The target is a HIT domain-containing protein from Lachnoanaerobaculum: MKDNNCAYCVQGDLLDKFGYPVGQMESGYLYIFKEQTKMGRVILAYKDHVSEIVDISDEERNLFFADVNKIAKVVHKVFAPSKVNYGMYGDTGCHLHMHIVPKYEGGDEWGSTFTMNPDKKYLKDSDYEEMAKIFRRDLNIEK

The starting binder is an antibody Fv: VH: EVQLVESGGGLVKPGGSLRLSCAASGYTILFYETHWVRQAPGKGLEWIGYIVLALDELHYNEKFKTRFTISVDKAKNSAYLQMNSLRAEDTAVYYCTRDIGGSGISAYWGQGTLVTVSS VL: DIQMTQSPSSLSASVGDRVTITCRASEDISNKLAWYQQKPGKVPKLLIYDASSLHTGVPSRFSGTGSGTDYTLTISSLQPEDVATYFCQQTYKLPLTFGQGTKLEIK

Structure prediction before any mutation:
Amino acid sequence: MKDNNCAYCVQGDLLDKFGYPVGQMESGYLYIFKEQTKMGRVILAYKDHVSEIVDISDEERNLFFADVNKIAKVVHKVFAPSKVNYGMYGDTGCHLHMHIVPKYEGGDEWGSTFTMNPDKKYLKDSDYEEMAKIFRRDLNIEK
Amino acid sequence: EVQLVESGGGLVKPGGSLRLSCAASGYTILFYETHWVRQAPGKGLEWIGYIVLALDELHYNEKFKTRFTISVDKAKNSAYLQMNSLRAEDTAVYYCTRDIGGSGISAYWGQGTLVTVSS
Amino acid sequence: DIQMTQSPSSLSASVGDRVTITCRASEDISNKLAWYQQKPGKVPKLLIYDASSLHTGVPSRFSGTGSGTDYTLTISSLQPEDVATYFCQQTYKLPLTFGQGTKLEIK
Repeated sequence: MKDNNCAYCVQGDLLDKFGYPVGQMESGYLYIFKEQTKMGRVILAYKDHVSEIVDISDEERNLFFADVNKIAKVVHKVFAPSKVNYGMYGDTGCHLHMHIVPKYEGGDEWGSTFTMNPDKKYLKDSDYEEMAKIFRRDLNIEK
Repeated sequence: EVQLVESGGGLVKPGGSLRLSCAASGYTILFYETHWVRQAPGKGLEWIGYIVLALDELHYNEKFKTRFTISVDKAKNSAYLQMNSLRAEDTAVYYCTRDIGGSGISAYWGQGTLVTVSS
Repeated sequence: DIQMTQSPSSLSASVGDRVTITCRASEDISNKLAWYQQKPGKVPKLLIYDASSLHTGVPSRFSGTGSGTDYTLTISSLQPEDVATYFCQQTYKLPLTFGQGTKLEIK
């Protein structure tokens, strides 16, 4: 199912506002969140346009969370965060996705919830591709 | 395991130059603050500056800005401190450090490399 | 630049004593203060960040308090291995600056 107003369905310019494509996983698509105050923050978007985890089968939900776990292991290996936070928020969005957010003891927002859409730190364009290559290698996925 | 290893220290005459290296392992240096800090023998700690190559962030203590240059080679996972026009008061152990997630707090320290500036 | 002033410059205490070291900033640093320990012949080690948060692996006898311009490191019961020089550092704004250090010795 697709929606012409959904950044995850249409991709292109809508997605480019906030995400950098990494590649396809079994349950969906992985993106680097462009705002990198929390270095290594990524988004896993479910493969289909569904609103919430209650809208998919138990089996598909388990595959989605398995992919979240695989991504989080790579985040731990590469960025060595103190903890990873996970957020599925979508009051106004209609496409199931998971923010996977590394956090650092003594760093930004340690001890509280992460800000959904900060606007502070962005990588150079070529360095998003460098980060994406690291994820593709360690997850064994293509772009 | 996060590790930092400094090298390149030694004896140099006043007015000379040295390049210090900081080899990082256990993480990708491109994405982190790498700080340089020095400690003169028997003295306190002095912050030199830091770099985050991925963010185009490069900041110096103004005391050093005209003589010292910080850089990162992402292919070698290493940072560098180029020191020019060295003076006797630059004699110190030089450390590279990694911060805690953009905080400026030095959680990881190398073993340091000694620079001696003497006639 | 923010100047950091430690007191005392040195002190001697007995094993088991409660030891306090103070650090004063020349302006409000909003709890952006770290404490480091440097044992003789060793590199500095992070003890406390954000004025009061204990870094992983640091013994619980170390604690930090303070706010605004005035901060304190406390060792609740001094141990022989705590012989070191202690530094505070503000992380509030650039240039990052350290206190001059406090040398702690056992009587």

Numbering runs sequentially along each chain. HC and LC mark the antibody's heavy and light chains, and residues without either label belong to the target.

The site combines a largely helical hydrophobic patch (Val78, Phe79, Met131 and Ile134, with loop residue Met39) and two loops, Tyr104 to Asp108 and Lys121 to Lys124. Initially, HC Phe31 sits on the patch, HC Asp56 pairs with Lys124, and LC Tyr49 hydrogen-bonds to Glu105. All structures and binding outcomes here are computed predictions, not measurements.

## Trial 1: HC 31 and LC 49

Changing HC phenylalanine 31 to leucine and LC tyrosine 49 to phenylalanine is predicted to destabilize the complex severely. HC Phe31 had packed against Met39, Phe79 and Met131, and LC Tyr49 had bonded to Glu105. The variant has no reliable pose, so the lost ring, the lost hydroxyl or both could be responsible.

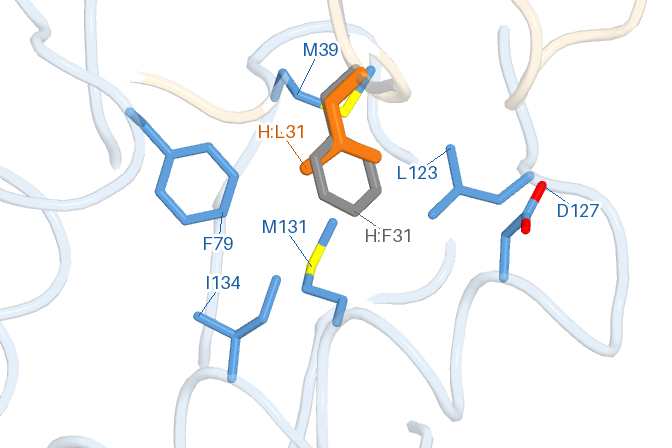
HC phenylalanine 31 (gray, old) to leucine (orange, new), with target residues including Met39, Phe79 and Met131 in blue. These views use one predicted model apiece and draw its polar contacts as dashes; only those that persist from model to model count as bonds in the text.

## Trial 2: HC 54

With HC alanine 54 changed to phenylalanine, the design is predicted to bind much worse. This CDR-H2 alanine lies against Asp127 and shares a backbone hydrogen bond with Lys124. A ring may disturb that close approach, though the model cannot place the variant confidently.

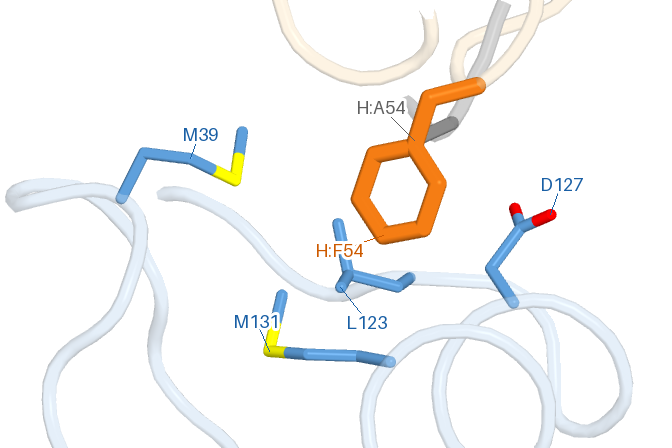
HC alanine 54 to phenylalanine, beside Met39, Leu123, Asp127 and Met131.

## Trial 3: HC 26 and 31

HC glycine 26 to proline, with HC phenylalanine 31 to tyrosine, makes binding less likely, by the model. The glycine only grazed Lys77, and the new contacts are uncertain. Proline might constrain CDR-H1, or the added hydroxyl might sit poorly on the hydrophobic patch.

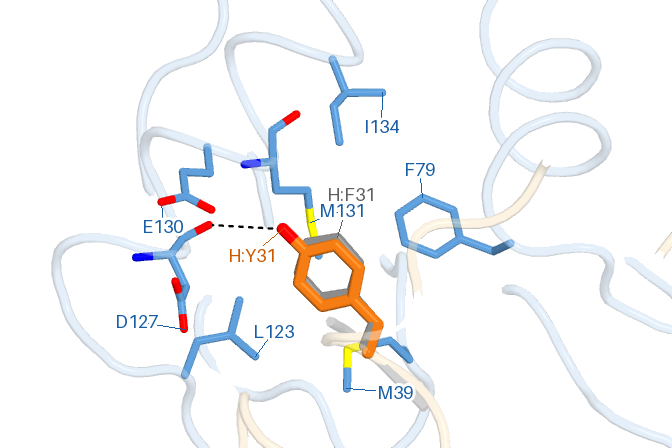
HC phenylalanine 31 to tyrosine, near Met39, Phe79 and Met131.

## Trial 4: HC 57

Predicted binding is worse after changing HC glutamate 57 to lysine. The glutamate lay just within reach of Lys121, so repulsion between the two lysines is plausible, although no dependable pose confirms it.

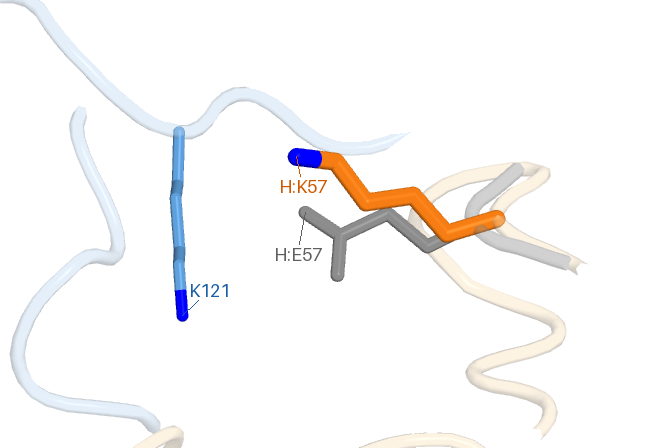
HC glutamate 57 to lysine, beside Lys121.

## Trial 5: HC 26 and 98

Together, HC glycine 26 to tryptophan and HC arginine 98 to tyrosine are predicted to stabilize the complex greatly, and this design replaces the start as the current lead. The tryptophan, like the glycine, only brushes Lys77. At the base of CDR-H3, the arginine skimmed Phe79 and Ala80, while the tyrosine makes no persistent target contact.

The changes show elsewhere. HC Tyr27 now meets Val78 and HC Leu30 reaches Glu130. HC Tyr32 gains a hydrogen bond to the Val78 backbone, giving up its Phe79 contacts and its bond to Tyr104. This suggests an indirect effect on how CDR-H1 is seated.

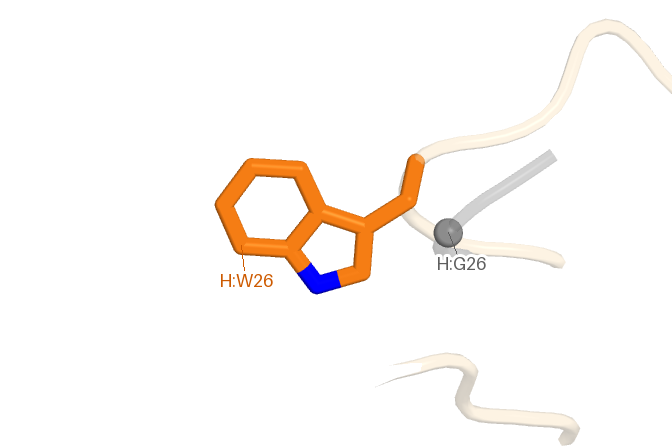
HC glycine 26 to tryptophan, with no target residue near enough to draw.

## Trial 6: HC 31, HC 56 and LC 49

HC phenylalanine 31 to methionine, HC aspartate 56 to glutamine and LC tyrosine 49 to methionine give a design predicted to bind far worse than the current lead. The substitutions remove two interface rings and the charge that paired with Lys124. No trustworthy pose emerges, and their effects cannot be separated.

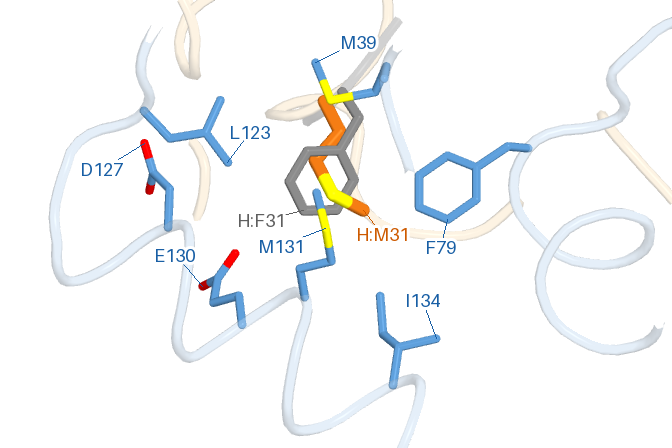
HC phenylalanine 31 to methionine, near Met39, Phe79, Leu123 and Met131.

## Trial 7: HC 54

Changing HC alanine 54 to tryptophan is predicted to destabilize the complex. The indole reaches Met39, Leu123, Met131 and Ile134, but the backbone bond to Lys124 disappears. HC Phe31 also loses Met131, and HC Leu30 loses Asp127 and Glu130. The new packing apparently displaces more useful interactions.

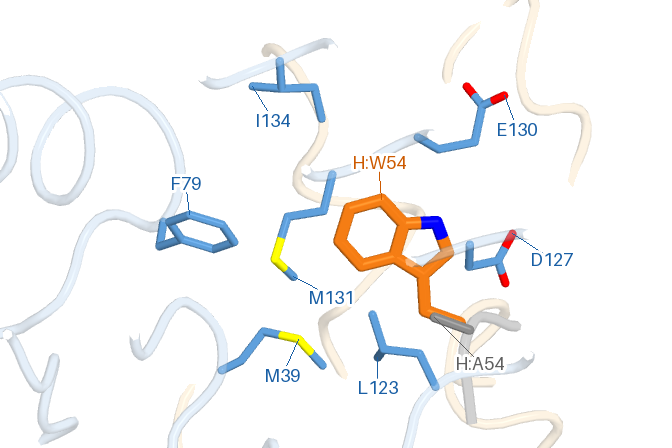
HC alanine 54 to tryptophan, among Met39, Leu123, Asp127, Met131 and Ile134.

## Trial 8: HC 101

The model finds binding less likely with HC glycine 101 changed to aspartate. Where glycine made little contact, aspartate rests against Tyr104 and Gly107 and bonds to the Asp108 backbone. Losses elsewhere may outweigh these gains: HC Glu57 loses a salt bridge to Lys121, HC Leu55 leaves Tyr122, and HC Ser103 leaves Gly106.

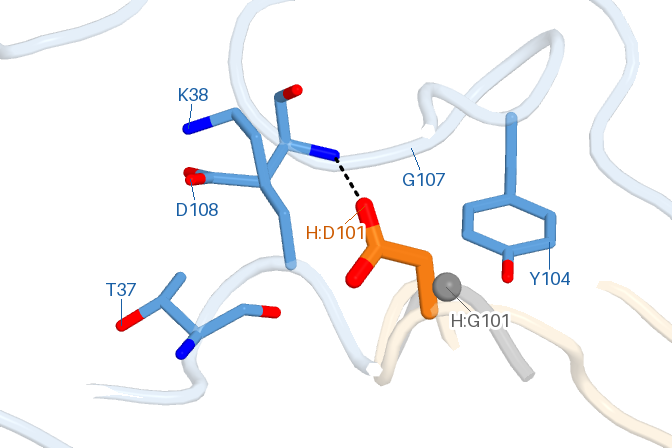
HC glycine 101 to aspartate, beside Tyr104, Gly107 and Asp108.

## Trial 9: HC 27 and 54

A variant combining HC tyrosine 27 to asparagine with HC alanine 54 to valine is predicted to bind worse. Asparagine adds a hydrogen bond to the Val78 backbone, and valine keeps alanine's contacts while reaching Met39 and Leu123. HC Leu30 does lose Asp127, but the contacts do not clearly explain the decline.

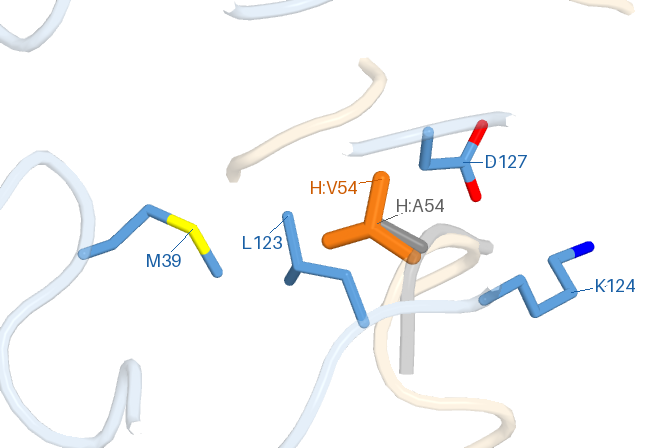
HC alanine 54 to valine, with Met39, Leu123, Lys124 and Asp127.

## Trial 10: HC 30, 53 and 103

HC leucine 30 to glutamine, HC leucine 53 to aspartate and HC serine 103 to threonine are jointly predicted to stabilize the complex, and all enter the current lead. Unlike the loosely engaged leucine, HC Asp53 forms a salt bridge and a backbone hydrogen bond with Lys124, although it lies near the like-charged Asp127. HC Thr103 extends its packing from Gly106 to Gly107, while HC Gln30 largely lets go of Asp127 and Glu130. The salt bridge may drive the gain, but no substitution is tested alone.

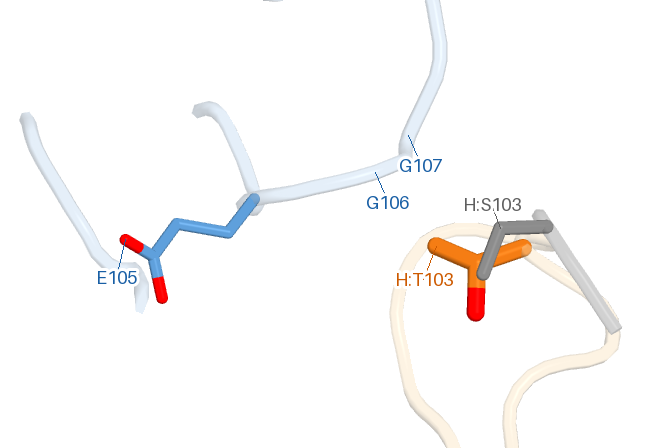
HC serine 103 to threonine, alongside Glu105, Gly106 and Gly107.

## Trial 11: HC 98

Reverting HC tyrosine 98 to arginine makes binding far less likely, by the model. Neither side chain holds a steady contact with the target, so this isolates an important position without explaining it. Tyrosine may support the shape of the binding loops from within the antibody.

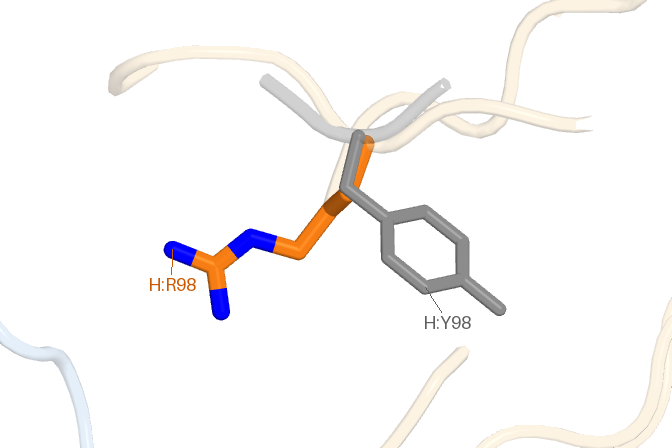
HC tyrosine 98 to arginine, with no target residue in drawing range.

## Trial 12: HC 28

With HC threonine 28 changed to tyrosine, the design is predicted to bind better and becomes the current lead. Threonine packed only against Ile134, whereas tyrosine spans Ile134 and Val78 and hydrogen-bonds to Arg137. A ring with a polar tip seems well matched to this boundary between hydrophobic and charged surface.

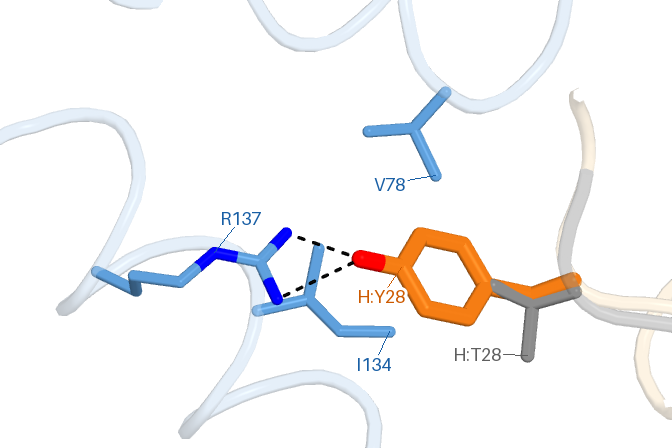
HC threonine 28 to tyrosine, with Val78, Ile134 and Arg137.

## Trial 13: HC 28

Changing HC tyrosine 28 to arginine is predicted to destabilize the complex. Arginine keeps Ile134 but loses Val78, and the hydrogen bond to Arg137 gives way to a close approach of positive charges, which probably repel.

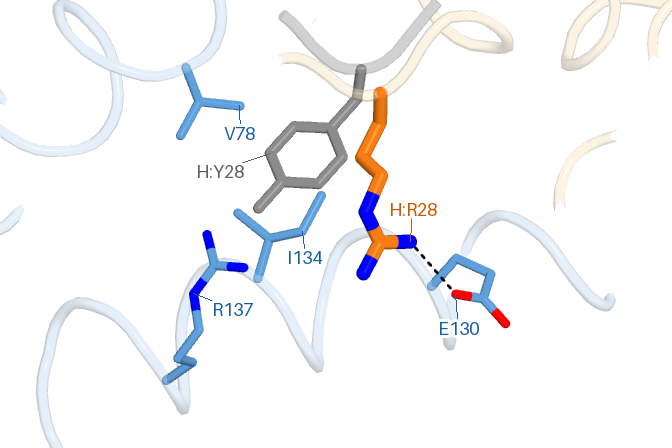
HC tyrosine 28 to arginine, with Val78, Glu130, Ile134 and Arg137.

## Trial 14: HC 27, HC 32 and LC 49

HC tyrosine 27 to arginine, HC tyrosine 32 to proline and LC tyrosine 49 to phenylalanine leave predicted binding much worse. The new pose is unresolved. HC Tyr27 had no lasting contact, so the likelier costs are HC Tyr32's bonds to the Val78 and Phe79 backbones and LC Tyr49's bond to Glu105. Proline may also distort CDR-H1.

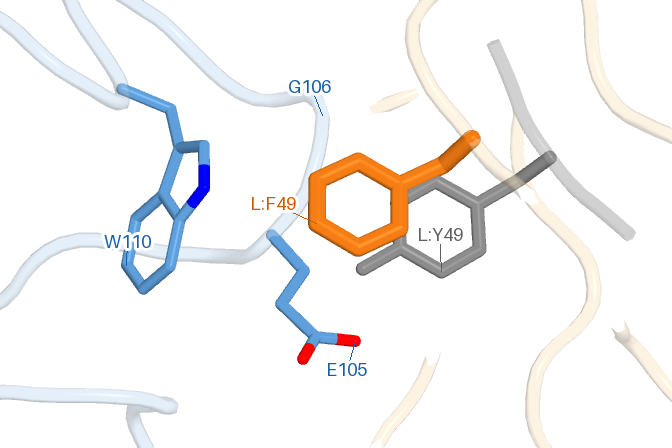
LC tyrosine 49 to phenylalanine, near Glu105, Gly106 and Trp110.

## Trial 15: HC 53, HC 101 and LC 50

Combining HC aspartate 53 to serine, HC glycine 101 to tyrosine and LC aspartate 50 to glutamine is predicted to destabilize the complex strongly. Serine keeps the backbone bond to Lys124 but forfeits the salt bridge, tyrosine scarcely engages the target, and glutamine settles against Gly106. HC Phe31 also loses Ile134, and HC Tyr32 its bond to Phe79. Both the missing charge and a shifted fit may contribute.

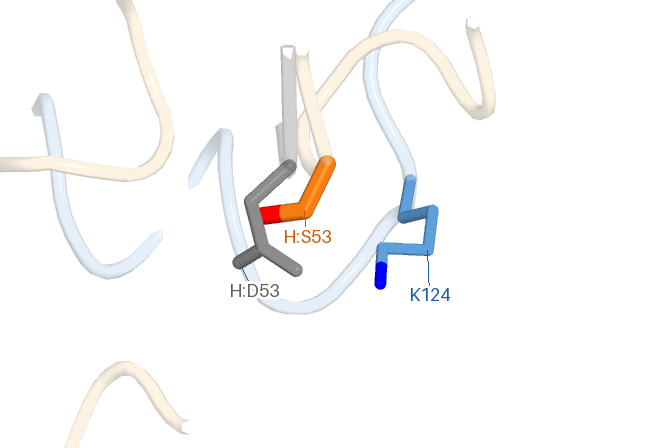
HC aspartate 53 to serine, beside Lys124.

## What the predictions favor

The best design comes from trial 12 and is predicted to bind far better than the start. Its new residues are HC Trp26, HC Tyr28, HC Gln30, HC Asp53, HC Tyr98 and HC Thr103: VH: EVQLVESGGGLVKPGGSLRLSCAASWYYIQFYETHWVRQAPGKGLEWIGYIVDALDELHYNEKFKTRFTISVDKAKNSAYLQMNSLRAEDTAVYYCTYDIGGTGISAYWGQGTLVTVSS VL: DIQMTQSPSSLSASVGDRVTITCRASEDISNKLAWYQQKPGKVPKLLIYDASSLHTGVPSRFSGTGSGTDYTLTISSLQPEDVATYFCQQTYKLPLTFGQGTKLEIK

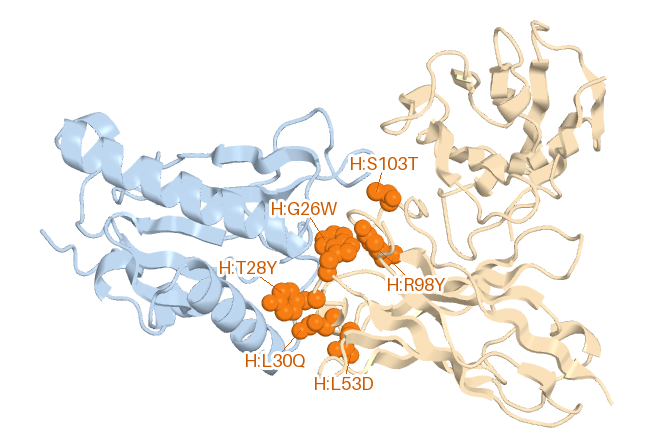
The final complex, with the target pale blue, the binder pale orange and the substituted side chains as orange spheres.

Around the hydrophobic patch, the predictions favor aromatics: phenylalanine at HC 31, and tyrosines at HC 28 and 32 that hydrogen-bond at its rim. LC Tyr49 similarly packs and bonds at Glu105. The Lys121 to Lys124 loop suits acidic side chains at HC 53, 56 and 57, with a small alanine at HC 54 and leucine packing at HC 55. Tyrosine at HC 98 is strongly preferred to arginine despite lacking steady contact. Single substitutions support the choices at HC 28, 54, 57, 98 and 101, while the rest depend on combined changes or modelled contacts.

The predictions argue against positive charge at HC 28 or 57, bulk at HC 54, replacing HC Gly101, and gaining new contacts at the expense of established ones.